# Minibinder against a Methylobacterium protein of unassigned function

Target, a protein of unassigned function from Methylobacterium: MAIANGACDRLVIGGTDRTRECSGKLLNTIYRNGRVGFYFVTDTGAALTFTGLGDKQVKPDPDTAVQPIDGVIFGYGGKTDRANAVGSCRFTNPYRKPGIVQCRADTSNGQFEASFRTDGNPPSVTNPR

Starting binder, a 73-residue minibinder: NREEERFVRAVLLQLEAFDDEEAKELLSNFFSQFGIETVEEARELLRRAGFSRRQIRSILRIYRVILRERRRQ

Predicted starting complex, target first:
């Protein structure tokens, strides 16, 4: 589990621009089953999560990875929904320079987008047991 | 602080969207990040994050499983 600080400069939830609600924290998760997640956290106590199977990840160049996305998880009014999705997250190495994470996914409930830039500090990492 | 409470709420509201093993992993790692070691500490964090009594009960059921599994190890 890794937490990065920075700036969120785009957040689209089901076709609605909610960028103003986006906060300066990003959570990245990797589970034992190989599933990864990118959580774009809001100031309203909600998050948009892009998730996909990590074994489908590719590196088009040494500093960039592309994670295919098969699901989004989003909250509204204290409720959490999960939708099947087609999309990807493109991200860079936060240890060499300010990291960038850009995600886009389409669902039957509309389009989801988010963009985050780290403040240049290393992520806060907590390893499992 | 209010920023931390919103962050906790934002992440842990998503537990219900995961299968049991993923939910345990998320909760275990997240509580470790916050130095949570007991059910009572977890309850107080969840209360401050604005979870309902029902939501707290549901999350703590998962956490008690985590704690039991740790004792077996």
């Amino acid at each position: 589990m890794a937490i990065a600080n920075g700036a969120c400069d785009r957040l689209v939830i089901g076709g609605t621009d909610r960028t103003r609600e986006c906060s300066g924290k990003l959570l990245n998760t990797i589970y034992r089953n190989g599933r990864v997640g990118f959580y774009f956290v809001t100031d309203t106590g909600a998050a948009l999560t892009f998730t996909g199977l990590g074994d489908k990840q590719v590196k088009p160049d040494p500093d960039t990875a592309v994670q295919p996305i098969d699901g989004v998880i989003f909250g509204y009014g204290g409720k959490t929904d999960r939708a099947n999705a087609v999309g990807s997250c493109r991200f860079t190495n936060p240890y060499r320079k300010p990291g960038i994470v850009q995600c886009r996914a389409d669902t039957s409930n509309g389009q989801f987008e988010a963009s985050f830039r780290t403040d240049g500090n290393p992520p806060s990492v907590t390893n499992p047991r | 602080n209010r920023e931390e409470e919103r962050f906790v709420r934002a992440v842990l509201l998503q537990l219900e969207a995961f299968d049991d093993e993923e939910a345990k992993e998320l909760l275990s790692n997240f509580f470790s990040q916050f130095g949570i070691e007991t059910v009572e500490e977890a309850r107080e964090l969840l209360r401050r994050a604005g979870f309902s009594r029902r939501q707290i009960r549901s999350i703590l059921r998962i956490y008690r499983v985590i704690l039991r599994e740790r004792r077996r190890q």

The site is mostly β-strand, with a few loop residues at its edges. Target residues M1, I3, L27, V41 and I73 offer nonpolar surface, Y31 and Y39 add aromatic rings, and K25, R32, R35, R82 and R129 bring positive charge. The binder covers it mainly with helices 1 and 2, while helix 4 comes near R129.

Everything here, structures and binding outcomes alike, comes from computed prediction; nothing has been measured. Each trial applies its mutations to the parent sequence, the best design so far, and a variant becomes the new parent only when its predicted binding is better.

## 1. R6W and F7W

Both positions are on helix 1. Binder R6 hydrogen-bonds to the backbone of target D43 and packs against D43 and G45. F7 sits on target I3, K25 and V41.

Judged against the parent sequence, R6W with F7W confers much diminished predicted binding. W6 spreads over S23, V41, T42 and D43 but loses the hydrogen bond, and W7 exchanges V41 for L27. Two bulky indoles side by side may be more than this surface accommodates, though the pair cannot be separated.

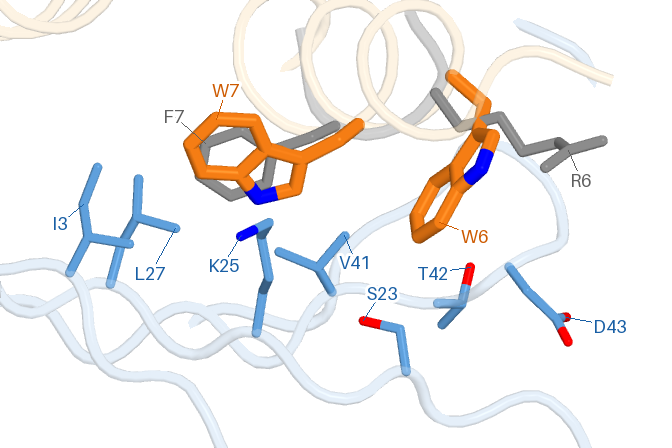
Close-up of R6W and F7W with target residues I3, K25, V41 and D43 among those drawn; the old side chains are gray, the new ones orange and the target's residues blue. Throughout, dashed lines are the polar contacts of just the one model drawn; the discussion ignores those that don't recur across predictions.

## 2. A17G and F30L

A17, near the end of helix 1, packs on target I73, and its backbone hydrogen-bonds to R82. F30, on helix 2, packs on M1.

Binding to the target is what is examined for the A17G and F30L variant, and the predicted result is a loss relative to the parent sequence. G17 keeps the backbone hydrogen bond but no longer packs on I73, while L30 still covers M1. Glycine has no side chain to fill the space and tends to loosen a helix, which may contribute.

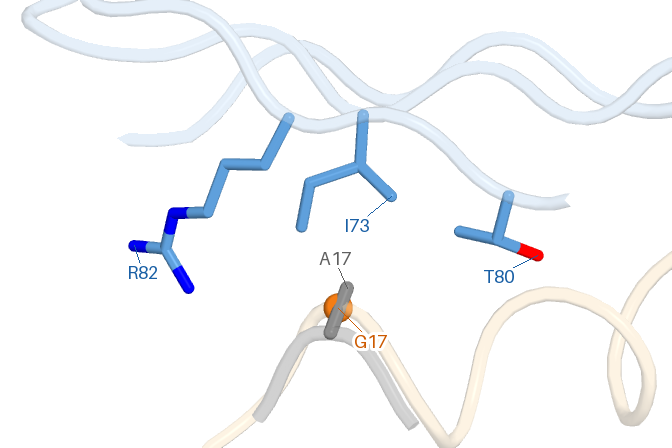
Close-up of A17G with target residues I73, T80 and R82.

## 3. F7W and F30L

This trial puts tryptophan at position 7 without touching R6, and pairs it with F30L. In the parent sequence F7 packs on I3, K25 and V41, and F30 on M1.

Binding-wise, the F7W and F30L variant is predicted to be impaired. W7 keeps all of F7's contacts and adds L27, and L30 stays on M1. The contact list therefore does not explain the loss; the larger ring may simply fit less well.

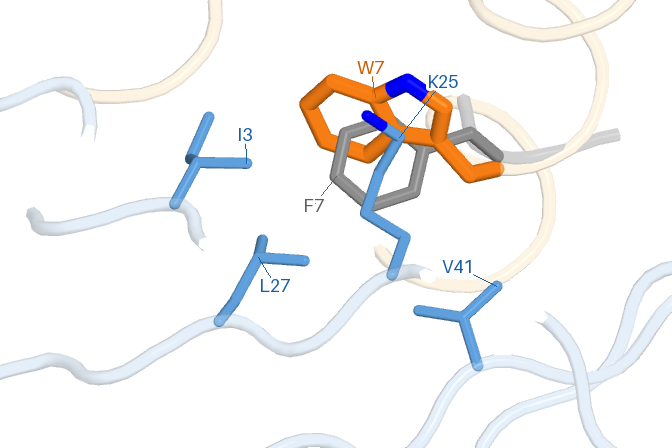
Close-up of F7W with target residues I3, K25, L27 and V41.

## 4. E22W and E25L

Two helix 2 acids are replaced. E22 packs on target Y31 and hydrogen-bonds to N33. E25 packs on Y31 and R32, forms a salt bridge with R32 and hydrogen-bonds to its backbone.

For E22W with E25L, the model expects binding to fall. W22 reaches Y31, R35, T51, I73 and R82, and L25 rests on Y31, R32 and N33, so there is no shortage of contact. What disappears is negative charge facing a target surface rich in arginine, a plausible reason for the drop.

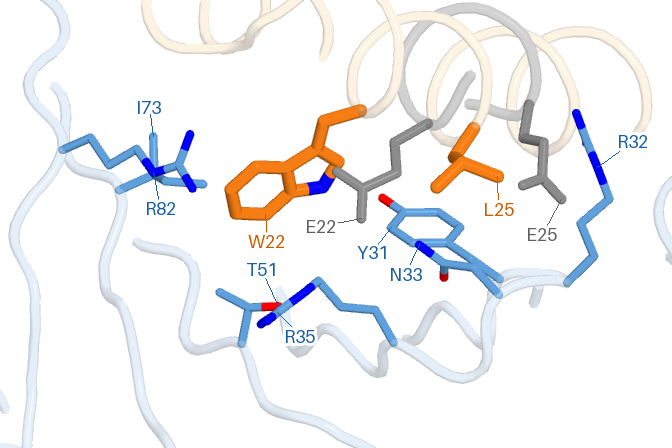
Close-up of E22W and E25L with target residues Y31, R32, N33, R35 and R82 among those drawn.

## 5. A10P and Q14R

Both residues lie on helix 1. A10 packs on target G45 and A46. Q14 packs on Y39 and I73, and its side chain hydrogen-bonds to T49 and to the backbones of A47 and I73.

In the event of A10P with Q14R, predicted affinity for the target will probably decrease, and by a large margin. Neither new residue can be placed reliably against the target. Proline in the middle of a helix commonly disrupts it, which is the likeliest cause, but the contribution of R14 remains unknown.

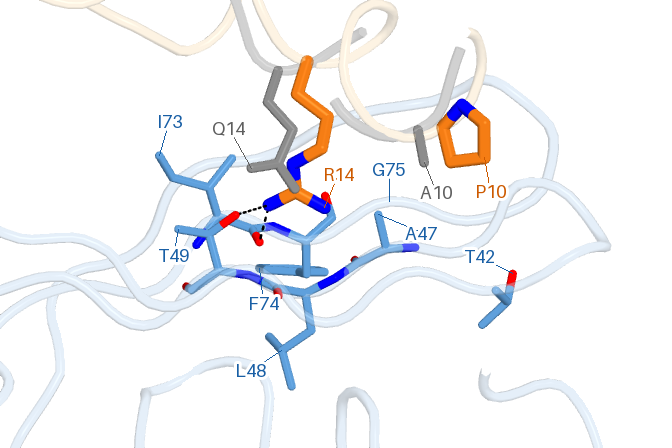
Close-up of A10P and Q14R with target residues A47, T49 and I73 among those drawn.

## 6. A17H and R70W

A17 packs on target I73 and hydrogen-bonds through its backbone to R82. R70, on helix 4, lies close to target R129, which carries the same charge.

Judged against the parent sequence, A17H with R70W confers improved predicted binding. H17 keeps both earlier contacts, packs also on T80, D81 and R82, and hydrogen-bonds to T80 and its backbone. W70 packs on R129. The likely gains are extra polar contact at one end and a like-charge clash removed at the other, in unknown proportion. H17 and W70 join the parent sequence.

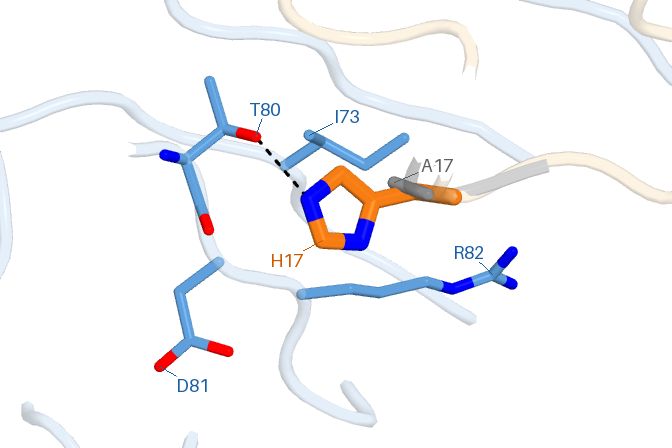
Close-up of A17H with target residues I73, T80, D81 and R82.

## 7. E22A and L26F

In the updated parent, E22 packs on target Y31 and N33, hydrogen-bonds to N33 and forms a salt bridge with R35. L26, one turn along helix 2, packs on Y31.

Binding to the target is what is examined for the E22A and L26F variant, and the predicted result is a loss relative to the parent sequence. F26 spreads across M1, L27, T29, Y31 and Y39, but A22 keeps only a faint contact with Y31. Losing the acid's polar contacts probably costs more than the new aromatic packing returns.

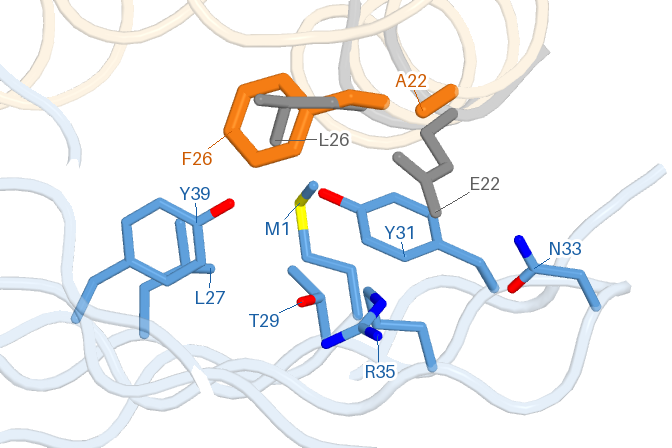
Close-up of E22A and L26F with target residues M1, Y31, N33, R35 and Y39 among those drawn.

## 8. F7D and N29I

F7 packs on target I3, K25 and V41. N29, on helix 2, packs on M1.

Binding-wise, the F7D and N29I variant is predicted to be impaired. D7 gains a salt bridge with K25 but gives up I3 and V41, while I29 widens its contact to M1, T126 and P128. A charged side chain suits K25 but not its nonpolar neighbors, which may be why the bargain fails.

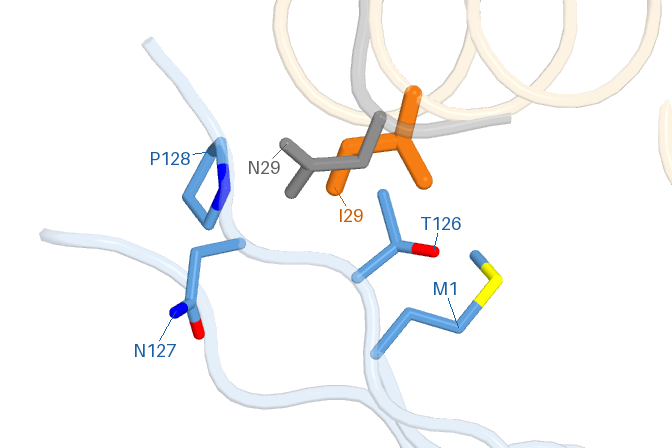
Close-up of N29I with target residues M1, T126, N127 and P128.

## 9. F7Y and V11A

F7 again packs on I3, K25 and V41. V11, one turn further along helix 1, packs on target L27.

For F7Y with V11A, the model expects binding to fall steeply. Y7 holds the same three contacts as F7, whereas A11 only grazes L27 and Y39. The smaller side chain at 11 leaves less nonpolar cover over L27, a likely factor, though the added hydroxyl at 7 could also hurt.

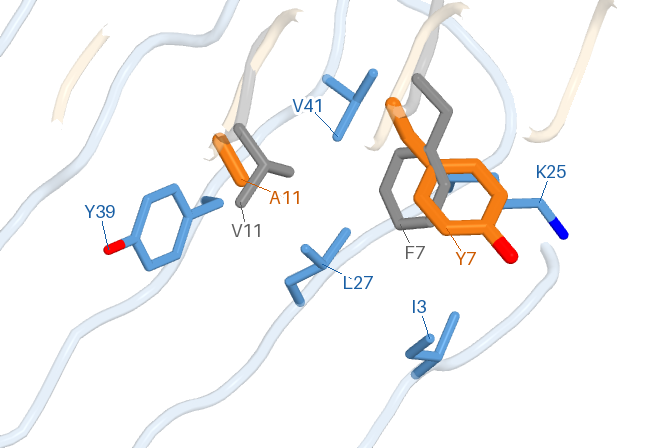
Close-up of F7Y and V11A with target residues I3, K25, L27, Y39 and V41.

## 10. L13Q and H17M

The backbone of L13 hydrogen-bonds to target T80. H17 packs on I73, T80, D81 and R82, and its side chain hydrogen-bonds to T80 and its backbone.

In the event of L13Q with H17M, predicted affinity for the target will probably stay put. Q13 hydrogen-bonds to the backbone of G45 instead. M17 loses the side-chain hydrogen bonds but packs on the same four residues, which suggests that reach matters at 17 at least as much as polarity.

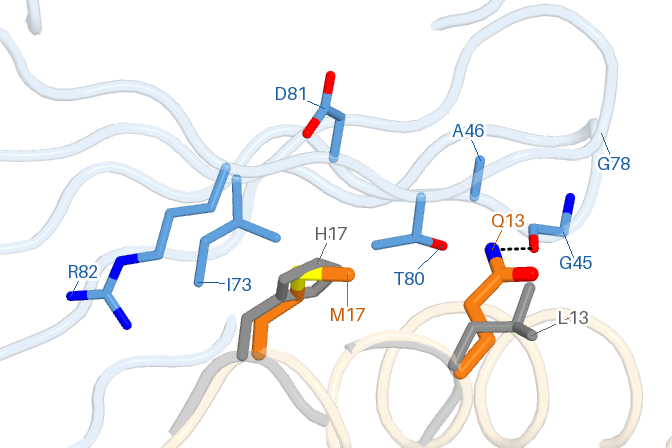
Close-up of L13Q and H17M with target residues G45, I73, T80, D81 and R82 among those drawn.

## 11. R6I and L13Q

R6 hydrogen-bonds to the backbone of D43 and packs on G45; L13 contributes its backbone hydrogen bond to T80.

Judged against the parent sequence, R6I with L13Q confers no change in predicted binding. I6 packs on D43 without a hydrogen bond. Q13 keeps the bond to T80, packs on it, and adds a hydrogen bond to the backbone of G45. The arginine's polar contact seems dispensable, unless Q13 is compensating for it.

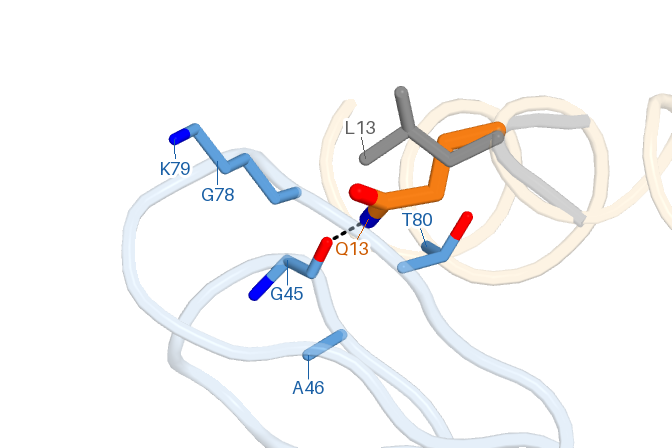
Close-up of L13Q with target residues G45, A46, G78, K79 and T80.

## 12. F18L and N29A

F18, in the loop after helix 1, packs on target Y31 and I73. N29 packs on M1.

Binding to the target is what is examined for the F18L and N29A variant, and the predicted result is a gain over the parent sequence. L18 touches Y31, Y39 and I73 only lightly, while A29 packs on M1, T126 and P128. Alanine is small, nonpolar and comfortable in a helix, which may suit this spot, but the contacts do not settle which mutation helps. L18 and A29 join the parent sequence.

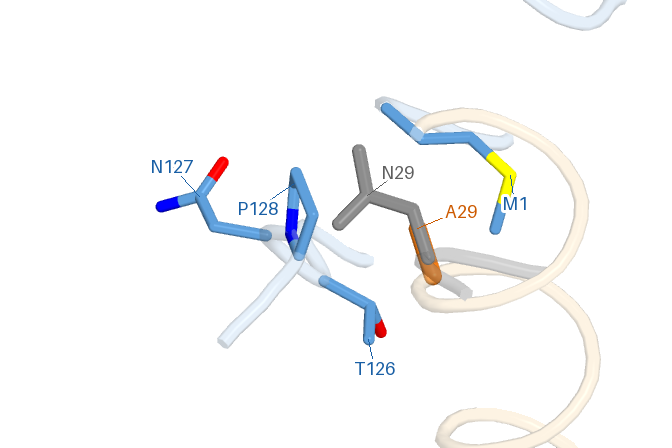
Close-up of N29A with target residues M1, T126, N127 and P128.

## 13. I36V and V65A

I36 is in a loop and V65 on helix 4. Neither has a steady contact with the target.

Binding-wise, the I36V and V65A variant is predicted to be unchanged. The new residues make no steady contact either, and both changes are modest trims of nonpolar side chains away from the interface.

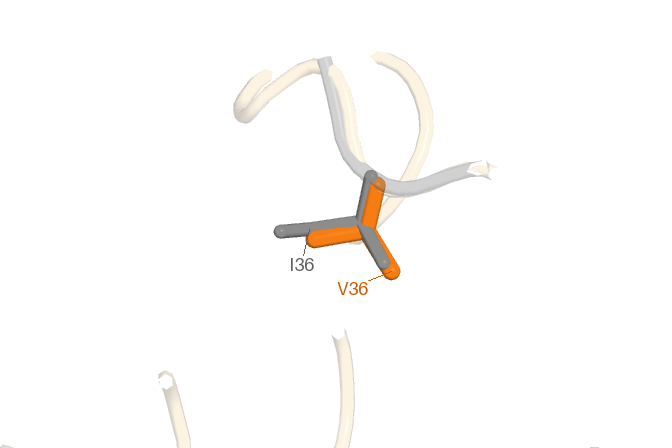
Close-up of I36V, with no target residue close enough to be drawn.

## 14. E25K and W70E

E25 packs on target Y31, R32 and P128 and hydrogen-bonds to the backbone of R32. W70 packs on R129.

For E25K with W70E, the model expects binding to fall heavily. K25 still packs on Y31 and P128 but loses R32, and E70 has no steady contact with the target. Placing a positive charge near R32 is probably unfavorable, and the lost tryptophan packing may add to the damage.

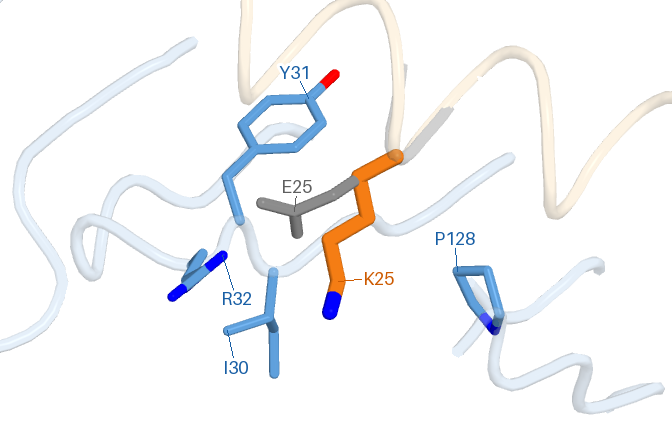
Close-up of E25K with target residues I30, Y31, R32 and P128.

## 15. R6N and D19T

R6 now makes only light contact with D43 and G45. D19, in the loop after helix 1, hydrogen-bonds to target N33.

In the event of R6N with D19T, predicted affinity for the target will probably stay put. N6 hydrogen-bonds to the backbone of D43 and packs on G45, while T19 only skims N33. A small gain and a small loss may offset each other.

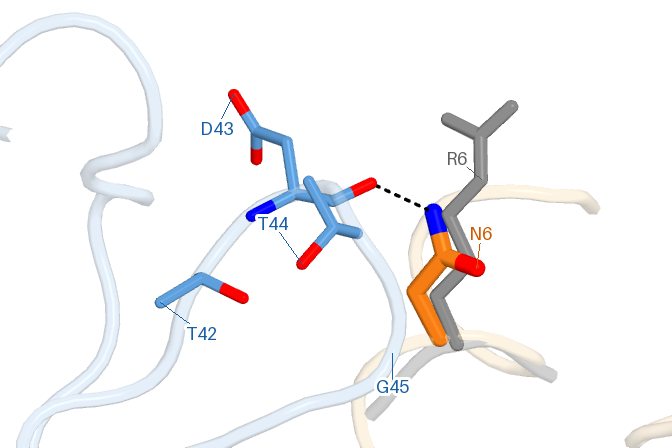
Close-up of R6N with target residues T42, D43, T44 and G45.

## 16. Q14D and D19T

Q14 packs on Y39 and I73 and hydrogen-bonds to T49 and to the backbones of A47 and I73. D19 hydrogen-bonds to N33.

Judged against the parent sequence, Q14D with D19T confers no change in predicted binding. D14 keeps the packing and the bond to T49 but loses both backbone bonds, and T19 again barely meets N33. The retained contacts may be the ones that count.

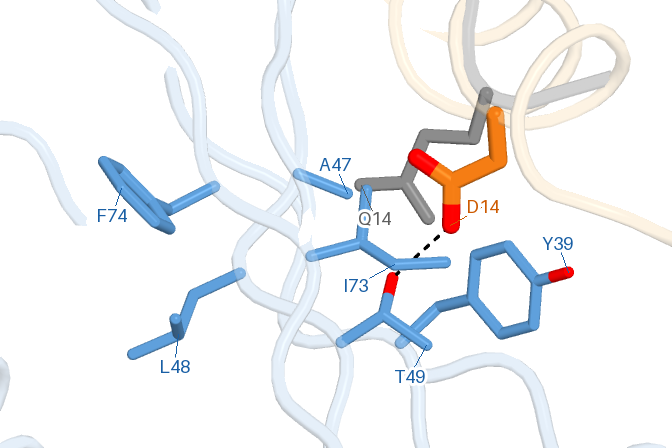
Close-up of Q14D from the pair with D19T, with target residues Y39, A47, T49 and I73 among those drawn.

## 17. R9Y and Q14D

R9, on helix 1, lightly touches target G45 and G78. Q14 has the contacts just described.

Binding to the target is what is examined for the R9Y and Q14D variant, and the predicted result is a loss relative to the parent sequence. Y9 packs on G45 and G78, and D14 behaves as in trial 16. Since D14 was tolerated there, suspicion falls on the bulkier Y9, without proof.

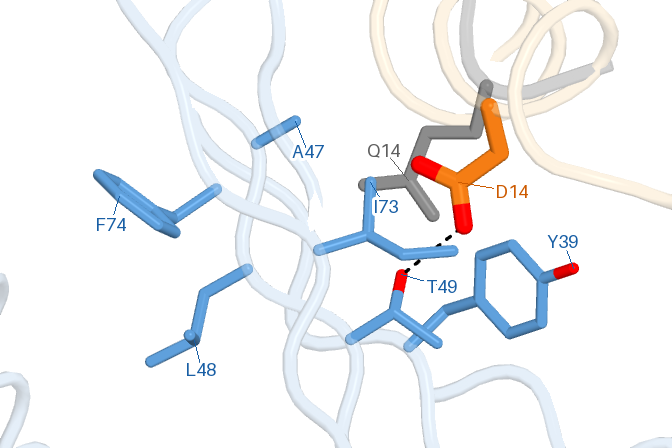
Close-up of Q14D from the pair with R9Y, with target residues Y39, A47, T49 and I73 among those drawn.

## Final design

The best design is the parent sequence set in trial 12. It carries A17H, F18L, N29A and R70W, and its predicted binding is far better than that of the starting binder.

Final binder: NREEERFVRAVLLQLEHLDDEEAKELLSAFFSQFGIETVEEARELLRRAGFSRRQIRSILRIYRVILREWRRQ

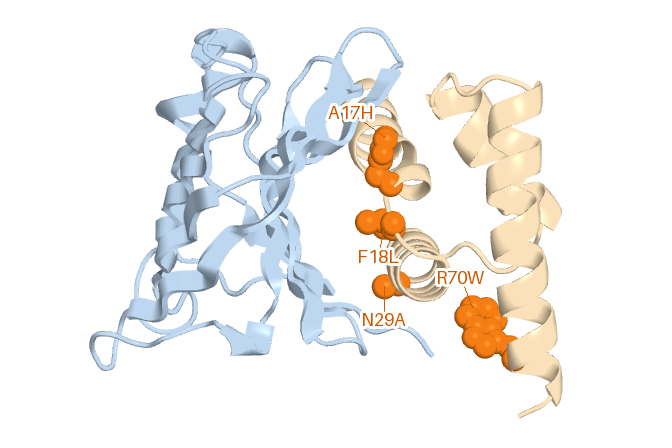
The whole final complex, with the target pale blue, the binder pale orange and the side chains that differ from the start shown as orange spheres.

## What this target wants from a binder

The predictions favor a nonpolar stripe on helix 1, with phenylalanine at 7 over I3, K25 and V41, and valine at 11 over L27. Tryptophan, tyrosine and aspartate at 7 all appear in weaker variants, though always beside a second mutation. Position 17 favors a side chain long enough to reach T80, D81 and R82: histidine does this, and methionine seems to serve equally well.

On helix 2, acids at 22 and 25 suit the surface around N33, R32 and R35. Every replacement tried there accompanies a loss, whether nonpolar or, at 25, positively charged. Position 29 seems to favor a small alanine over a bulkier isoleucine, and on helix 4 tryptophan at 70 looks better placed beside R129 than arginine or glutamate. Those comparisons also come from paired mutations.

Positions 6, 13, 14 and 19 tolerate some change, but not any change: tryptophan at 6 and arginine at 14 both occur in sharply weaker variants. The predictions advise against proline within helix 1, positive charge facing the target's arginines, and extra bulk added for its own sake. Several variants here gain contacts and still lose predicted binding, so the number of contacts is a poor guide by itself.